Target, a toxin-antitoxin system antitoxin component of the TIGR02293 family: MTTVSPAKIAAVMALTPLPRSFAELDDRVRGGLPKSALRASVEHVARTTEERRNLLFRIIPEATFKRRRDLLNPDESEKAERLARVFATAEYVWDSEADAREFLNIPHPLLDGRTPLDVSMTELGARRVEELLWKLFYGIPA

Starting nanobody, numbered sequentially along the chain: QVQLQESGGGLVQPGGSLRLSCAASGTITNDNWMGWYRQAPGKERELVASIYGPDYTYYAESVEGRFTISRDNVKNTLYLQMNSLKPEDTAMYYCRDFTRKSWGQGTQVTVSS

Structure prediction before any mutation:
């Protein structure tokens, strides 16, 4: 199954140094990603400062986020990685950050009129969006 | 790069109908994700309707039940049938091919008495 590289995913999250493998990326996610990883991911996806803030606090409640000193917990880190993976995949497929952002924020007929971003808020939904992205990339009929 | 050319806009009375056409310079297939946007003066461009495959469609709430998107792959043309038009439908309407990253130049629709 085609996937984007762990380096591309990590770049969306502004992680340094870049992981050399999915195993390394997984270890970092399980250990807790920095709060900045979620901020960076949201900045790529959201169209405005207001939407950025709303998306961030949709993923992790505002009070909880403020209480985090440096690191997200593992569950929050998985959500950050998932959002980053969906964006990195969209960026690869559309070959444009602006087009990827637009794709994620407009309703799609194959997603029952929901936006890919809204669908991506669950693990299975993110998988559906990634599958849709690869169908669009390879031109496979629906 | 596919070129898209809209036509069919004009001045129409409230309650009237118009059919917009979008001719593509290249072959359109069921793999093409295409749609119509509109932009009223002073407002942001918004997605009105889109189509993927033979029968997957999306409509904005404001036009659902009044507008119908369709595609003729033999003529390489996308259509928007607009019925029961209202003054708030007044806008420049743009054809878009999401798959091939192309926009048309737009056609004006004006709904007024």
């Amino acid at each position: 199954m085609t996937t984007v590289s762990p380096a591309k995913i990590a770049a969306v999250m502004a992680l340094t140094p870049l992981p050399r493998s999915f195993a390394e990326l997984d270890d970092r996610v399980r250990g807790g990603l920095p709060k900045s990883a979620l901020r960076a991911s949201v900045e790529h996806v959201a169209r405005t400062t207001e939407e950025r803030r709303n998306l961030l606090f949709r993923i992790i409640p505002e009070a909880t986020f403020k209480r985090r000193r440096d690191l997200l917990n593992p569950d929050e880190s998985e959500k950050a990685e998932r959002l980053a993976r969906v964006f990195a995949t969209a960026e690869y497929v559309w070959d444009s950050e602006a087009d990827a952002r637009e794709f994620l924020n407009i309703p799609h007929p194959l997603l029952d009129g929901r936006t890919p971003l809204d669908v991506s808020m669950t693990e299975l939904g993110a998988r559906r969006v990634e599958e849709l992205l690869w169908k669009l990339f390879y031109g496979i009929p629906a | 790069q596919v070129q898209l050319q809209e036509s069919g806009g004009g001045l129409v009375q409230p309650g009237g109908s118009l059919r917009l056409s979008c001719a593509a310079s290249g072959t359109i297939t069921n793999d093409n994700w295409m749609g119509w946007y509109r932009q009223a003066p002073g407002k942001e461009r918004e997605l009105v309707a889109s189509i993927y495959g033979p029968d997957y469609t999306y409509y904005a709430e404001s036009v659902e039940g009044r507008f119908t998107i369709s595609r003729d792959n033999v003529k390489n043309t996308l259509y928007l049938q607009m019925n029961s038009l209202k003054p708030e439908d007044t806008a420049m309407y743009y054809c878009r091919d999401f798959t091939r990253k192309s926009w048309g130049q737009g056609t004006q629709v004006t709904v007024s008495s």

All structures and effects reported here came from computed predictions of the interface, not from measurements.

## Trial 1: Tyr52Arg

The binder's Tyr52, in CDR2, lay against target residues His108, Pro109, Leu110 and Leu136. With arginine there, the nanobody was predicted to bind more weakly, and the start remained the working design. The variant could not be placed reliably, perhaps because a charge suited this largely nonpolar patch poorly.

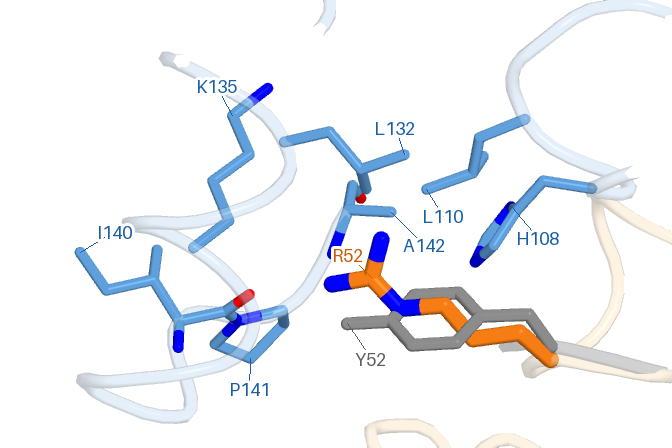
Tyr52Arg overlaid on the earlier pose, with the old side chain gray, the new one orange and target residues, including His108, Leu110 and Lys135, blue. Throughout, dashed lines are the polar contacts of just the one model drawn; only those that persist from model to model count as bonds in the text.

## Trial 2: Lys101Arg

In CDR3, Lys101 rested on the target's Trp94, hydrogen-bonded to its backbone and formed a salt bridge with target Asp99. The arginine variant was predicted to bind more tightly and became the working design. Arg101 kept all three interactions, while the binder's Arg100 gained contact with target Pro141. The flat guanidinium group, with its extra hydrogen-bond donors, may have fitted the site better than an amine.

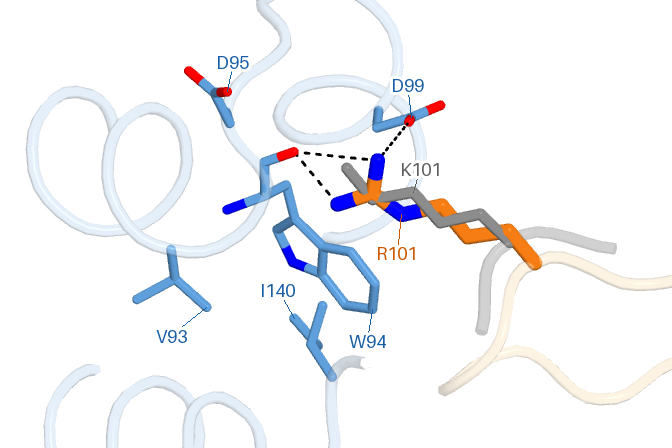
Lys101Arg beside target Trp94, Asp95 and Asp99.

## Trial 3: Trp33Phe

Trp33 of CDR1 touched the target's Phe103, Ile106, His108 and Pro109. Phenylalanine gave a variant predicted to bind far more weakly, so tryptophan stayed. No dependable pose emerged. The smaller ring probably could not span the same hydrophobic surface.

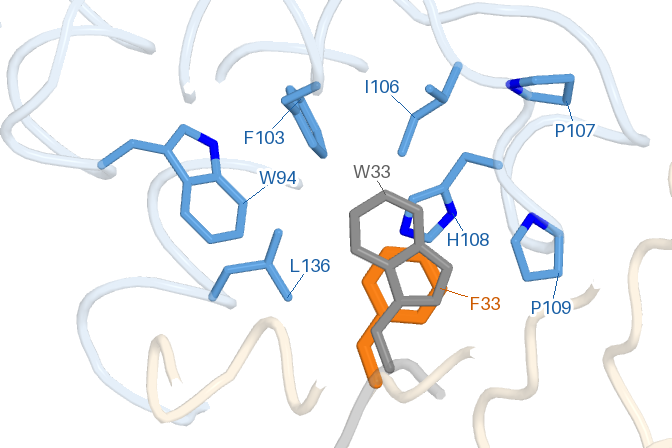
Trp33Phe among target Phe103, Ile106, His108 and Pro109.

## Trial 4: Tyr52Thr

Threonine replaced the binder's Tyr52, which now reached target Lys135 as well as His108, Pro109, Leu110 and Leu136. Predicted to bind much more weakly, this variant was dropped. Its placement was uncertain, but a short, branched side chain was unlikely to bridge the target's loop around Leu110 and its helix around Leu136.

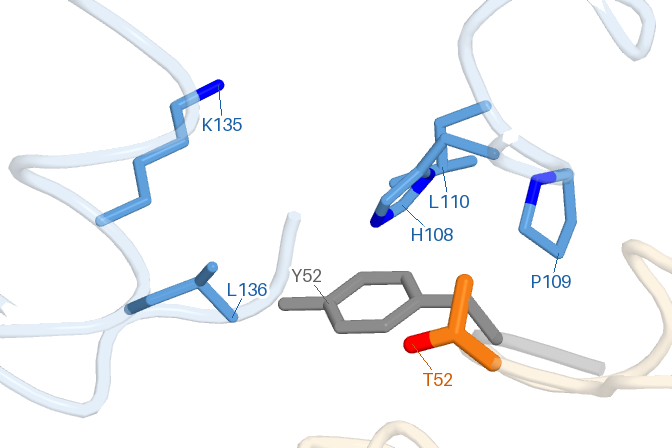
Tyr52Thr with target His108, Leu110 and Leu136.

## Trial 5: Arg96Leu

Arg96 in CDR3 formed a salt bridge with the target's Glu102. The leucine variant was predicted to bind far more weakly and was set aside. It had no reliable pose, and the likely cost was losing the positive partner for that glutamate.

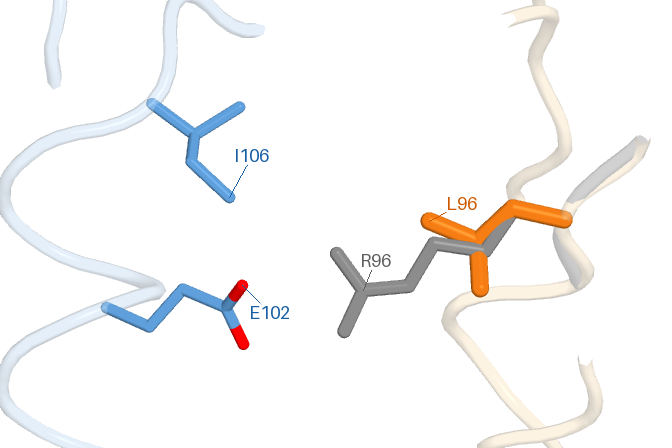
Arg96Leu overlaid on the earlier pose, near target Glu102 and Ile106.

## Trial 6: Trp33Asn

This replacement put asparagine where the binder's Trp33 had met target Phe103, Ile106, His108 and Pro109. The nanobody was predicted to bind much more weakly, and Trp33 was retained. The complex was not modelled with confidence. A small polar amide presumably offered little of the indole's broad nonpolar contact.

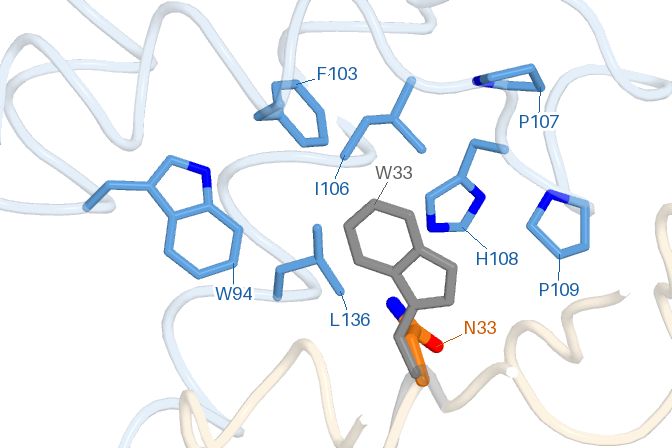
Trp33Asn superimposed on the earlier pose, with target Phe103, Ile106 and Pro109.

## Trial 7: Arg101Ile

The binder's Arg101 engaged target Trp94 through packing and a backbone hydrogen bond, and paired with target Asp99. With isoleucine, the design was predicted to bind far more weakly, so arginine stayed. No trustworthy pose was found. Isoleucine's side chain can supply neither the hydrogen bond nor the charge, which probably explained the loss.

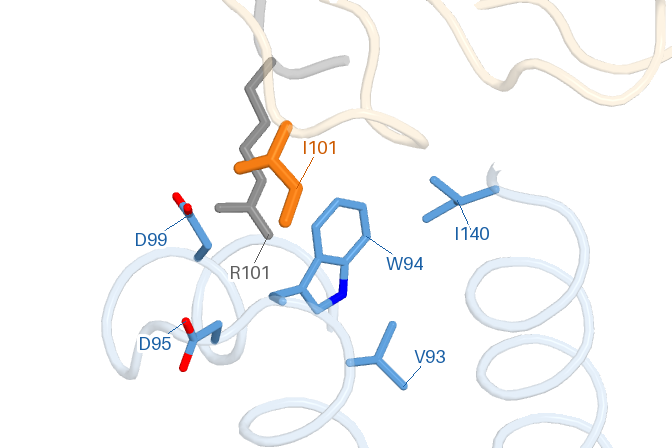
Arg101Ile next to target Trp94 and Asp99.

## Trial 8: Ser50Tyr

Ser50 in CDR2 only grazed the target's Pro107 and Pro109. Its replacement by tyrosine gave a design predicted to bind more weakly, which was not kept. Tyr50 met target Trp94, and the nanobody sat in a different pose, suggesting that the original arrangement had no room for the ring.

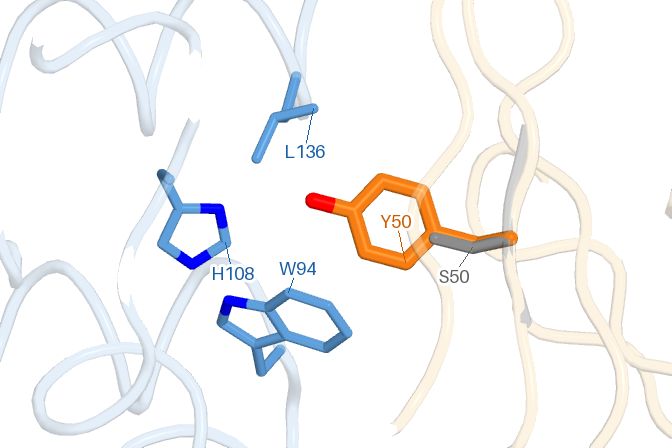
Ser50Tyr with the old binder overlaid on the new pose, near target Trp94, His108 and Leu136.

## Trial 9: Tyr52Met

Methionine took the place of the binder's Tyr52, which contacted target His108, Pro109, Leu110, Lys135 and Leu136. The result was predicted to bind more tightly and became the working design. Met52 gave up Pro109 but held the other contacts. A long, flexible, uncharged chain may have followed this surface more closely than a rigid ring.

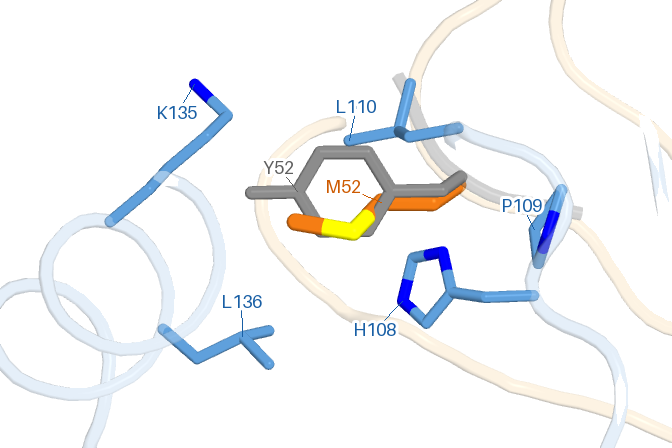
Tyr52Met among target His108, Leu110, Lys135 and Leu136.

## Trial 10: Trp33Arg

In the working design, Trp33 touched target Trp94 and Leu136 along with Phe103, Ile106, His108 and Pro109. The arginine variant, predicted to bind far more weakly, was discarded. Its position on the target was unresolved. Arginine likely brought a charge into a hydrophobic site without reproducing the indole's shape.

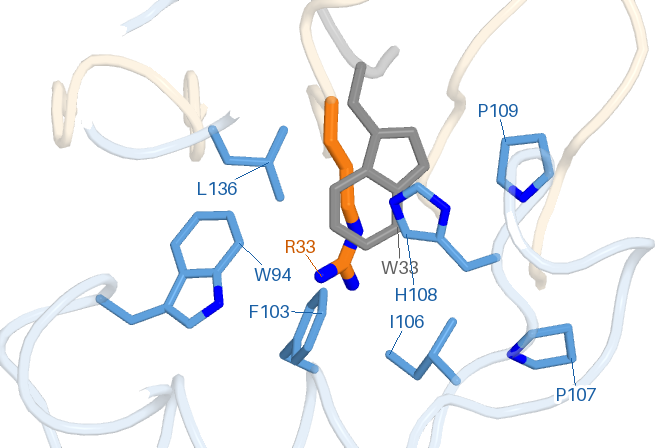
Trp33Arg with target Trp94, Phe103, Ile106 and Leu136.

## Trial 11: Tyr58Glu

Tyr58 of CDR2 lay across the target's loop at Pro107, Pro109 and Gly113. With glutamate instead, the binder was predicted to bind much more weakly, and tyrosine was kept. There was no reliable pose to inspect. Aromatic rings stack well on prolines, and a carboxylate was probably a poor substitute.

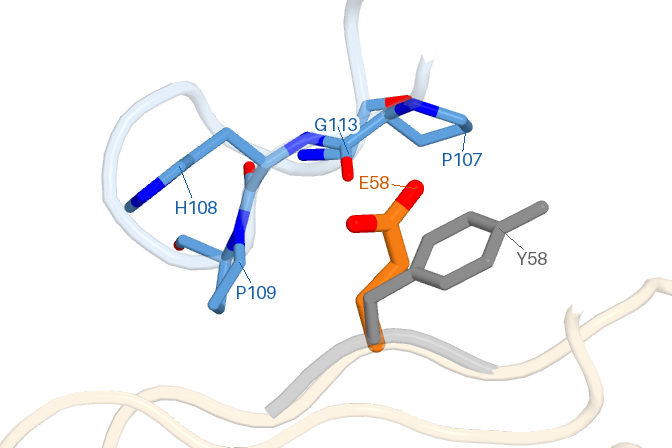
Tyr58Glu overlaid on the earlier pose, beside target Pro107, Pro109 and Gly113.

## Trial 12: Tyr56Gly

This replacement removed the side chain of CDR2's Tyr56, which had rested on target Pro109 and Leu110. The variant was predicted to bind more tightly and was carried forward as the working design. Gly56 hardly reached those residues, but the binder's Ser50 now packed against target Pro109, and its Met52 reached target Leu132. Less bulk or greater backbone freedom may have let CDR2 settle closer.

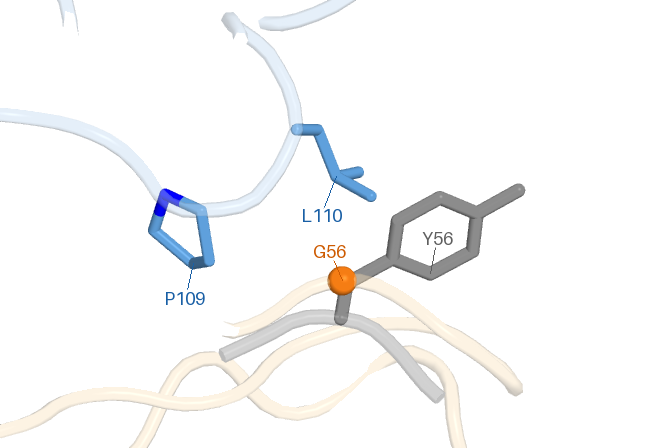
Tyr56Gly beside target Pro109 and Leu110.

## Trial 13: Arg96Asn

Asparagine replaced the binder's Arg96, the salt-bridge partner of target Glu102. This design was predicted to bind more weakly and was not adopted. Asn96 made no consistent contact with the target, probably being too short and lacking the charge to engage the glutamate.

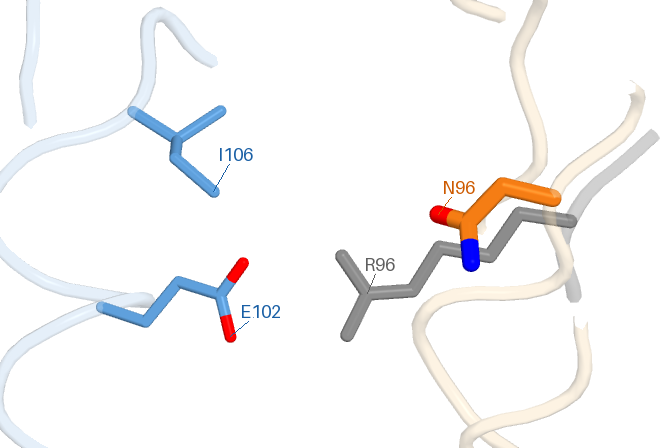
Arg96Asn near target Glu102 and Ile106.

## Trial 14: Ser50Thr

The binder's Ser50 now sat against target Pro109. Adding a methyl group to make threonine gave a variant predicted to bind more weakly, so serine remained. Thr50 still touched Pro109, and the contacts did not explain the difference, though limited space would also fit the tyrosine result.

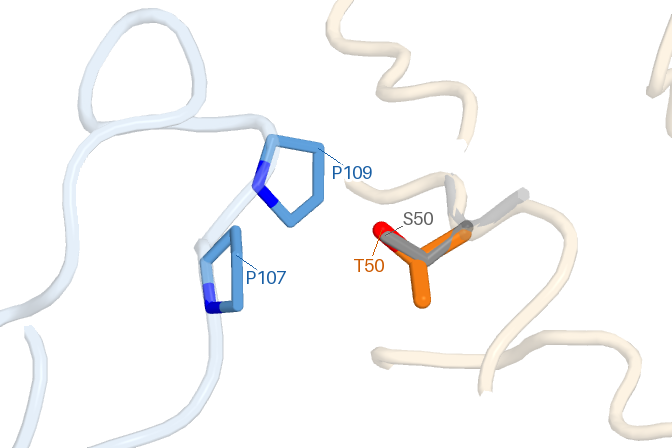
Ser50Thr with target Pro107 and Pro109.

## Trial 15: Arg100Ile

Arg100 in CDR3 leaned on the target's Pro141. The isoleucine variant was predicted to bind about as tightly, and the working design kept arginine. Ile100 made the same contact, suggesting that nonpolar packing sufficed here without a charge.

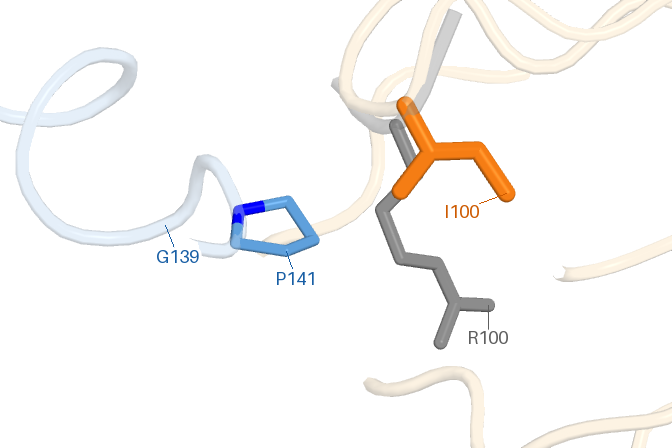
Arg100Ile next to target Gly139 and Pro141.

## Trial 16: Gly56Asp

The binder's Gly56 only brushed target Pro109 and Leu110. With aspartate, the nanobody was predicted to bind more weakly, so glycine stayed. Asp56 packed against Leu110, but binder Ser50 lost target Pro109 and binder Met52 lost target Leu132. Both contacts had appeared when Tyr56 was removed, so a side chain here may have held CDR2 away.

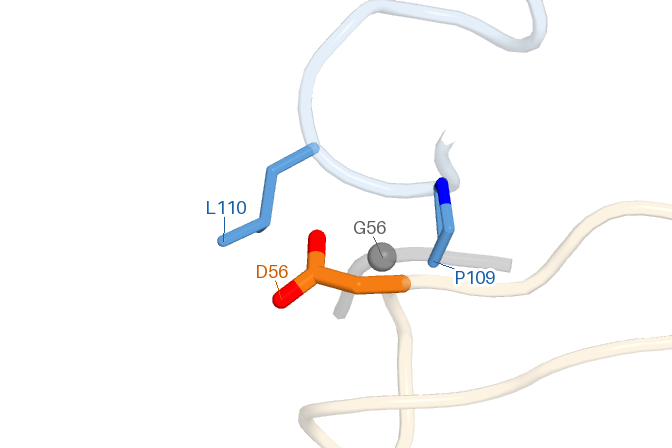
Gly56Asp beside target Pro109 and Leu110.

## Trial 17: Met52Gly

The binder's Met52 spanned target His108, Leu110, Leu132, Lys135 and Leu136. Cut back to glycine at this position, the design was predicted to bind far more weakly and was dropped. It could not be positioned with confidence. Removing the side chain presumably left the leucine-rich patch uncovered.

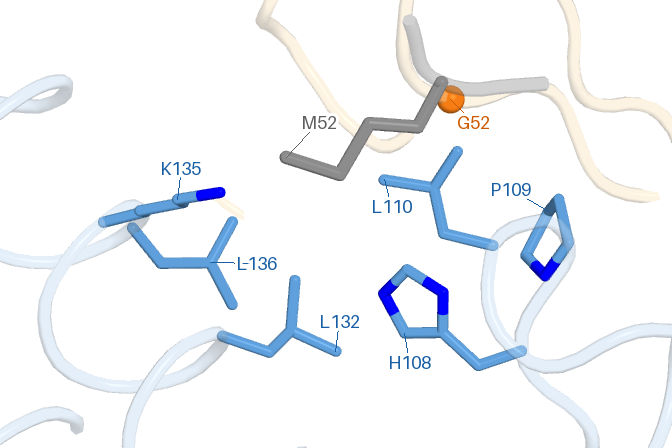
Met52Gly among target His108, Leu110, Leu132 and Leu136.

## Trial 18: Met52Ile

Isoleucine replaced the binder's Met52, which linked the target's loop residues His108 and Leu110 with its helical Leu132, Lys135 and Leu136. The variant was predicted to bind more weakly, leaving methionine in place. Ile52 touched His108, Pro109 and Leu110 in the loop but lost the helix, suggesting that reach mattered as well as hydrophobicity.

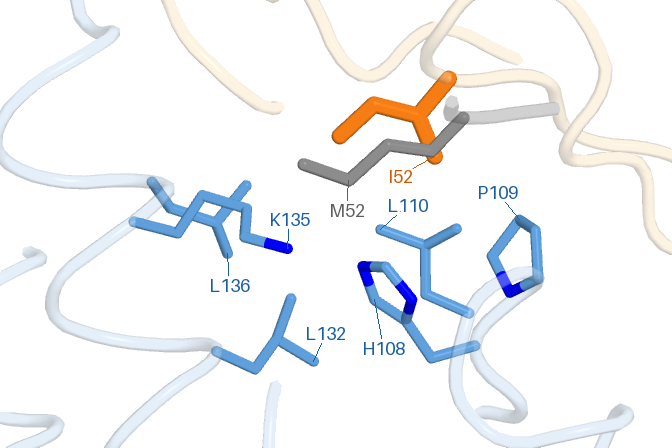
Met52Ile with target His108, Pro109, Leu110 and Leu136.

## The final design

Best design of the series: QVQLQESGGGLVQPGGSLRLSCAASGTITNDNWMGWYRQAPGKERELVASIMGPDGTYYAESVEGRFTISRDNVKNTLYLQMNSLKPEDTAMYYCRDFTRRSWGQGTQVTVSS

It carried Tyr52Met, Tyr56Gly and Lys101Arg, and was predicted to bind far more tightly than the start, with a confidently modelled interface. Arg101 kept its packing and hydrogen bond with target Trp94, although the salt bridge to Asp99 was no longer seen. Among binder positions never varied, Asp31 formed a salt bridge with target Lys135, Phe98 touched target Ile106, and Thr99 met target Gly139 and Ile140.

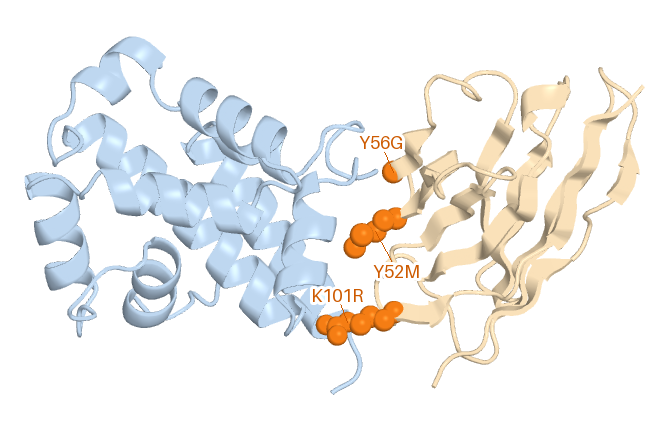
The whole final complex, with the target pale blue, the binder pale orange and the side chains that differ from the start as orange spheres.

## What the target wants from a binder

The predictions favored a hydrophobic center on the binder: Trp33 over target Phe103, Ile106 and Pro109, Tyr58 on the proline-rich loop, and a long, uncharged Met52 reaching from that loop to the helix at Leu132 and Leu136. They also favored binder arginines at 96, facing target Glu102, and at 101, against target Trp94. Small residues did best at binder positions 50 and 56, while position 100 accepted arginine or isoleucine.

The predictions argued against replacing Trp33, even with phenylalanine, and against short, branched or positively charged residues at 52. They likewise disfavored glutamate at 58, neutral residues at 96 or 101, and added bulk at Ser50 or Gly56.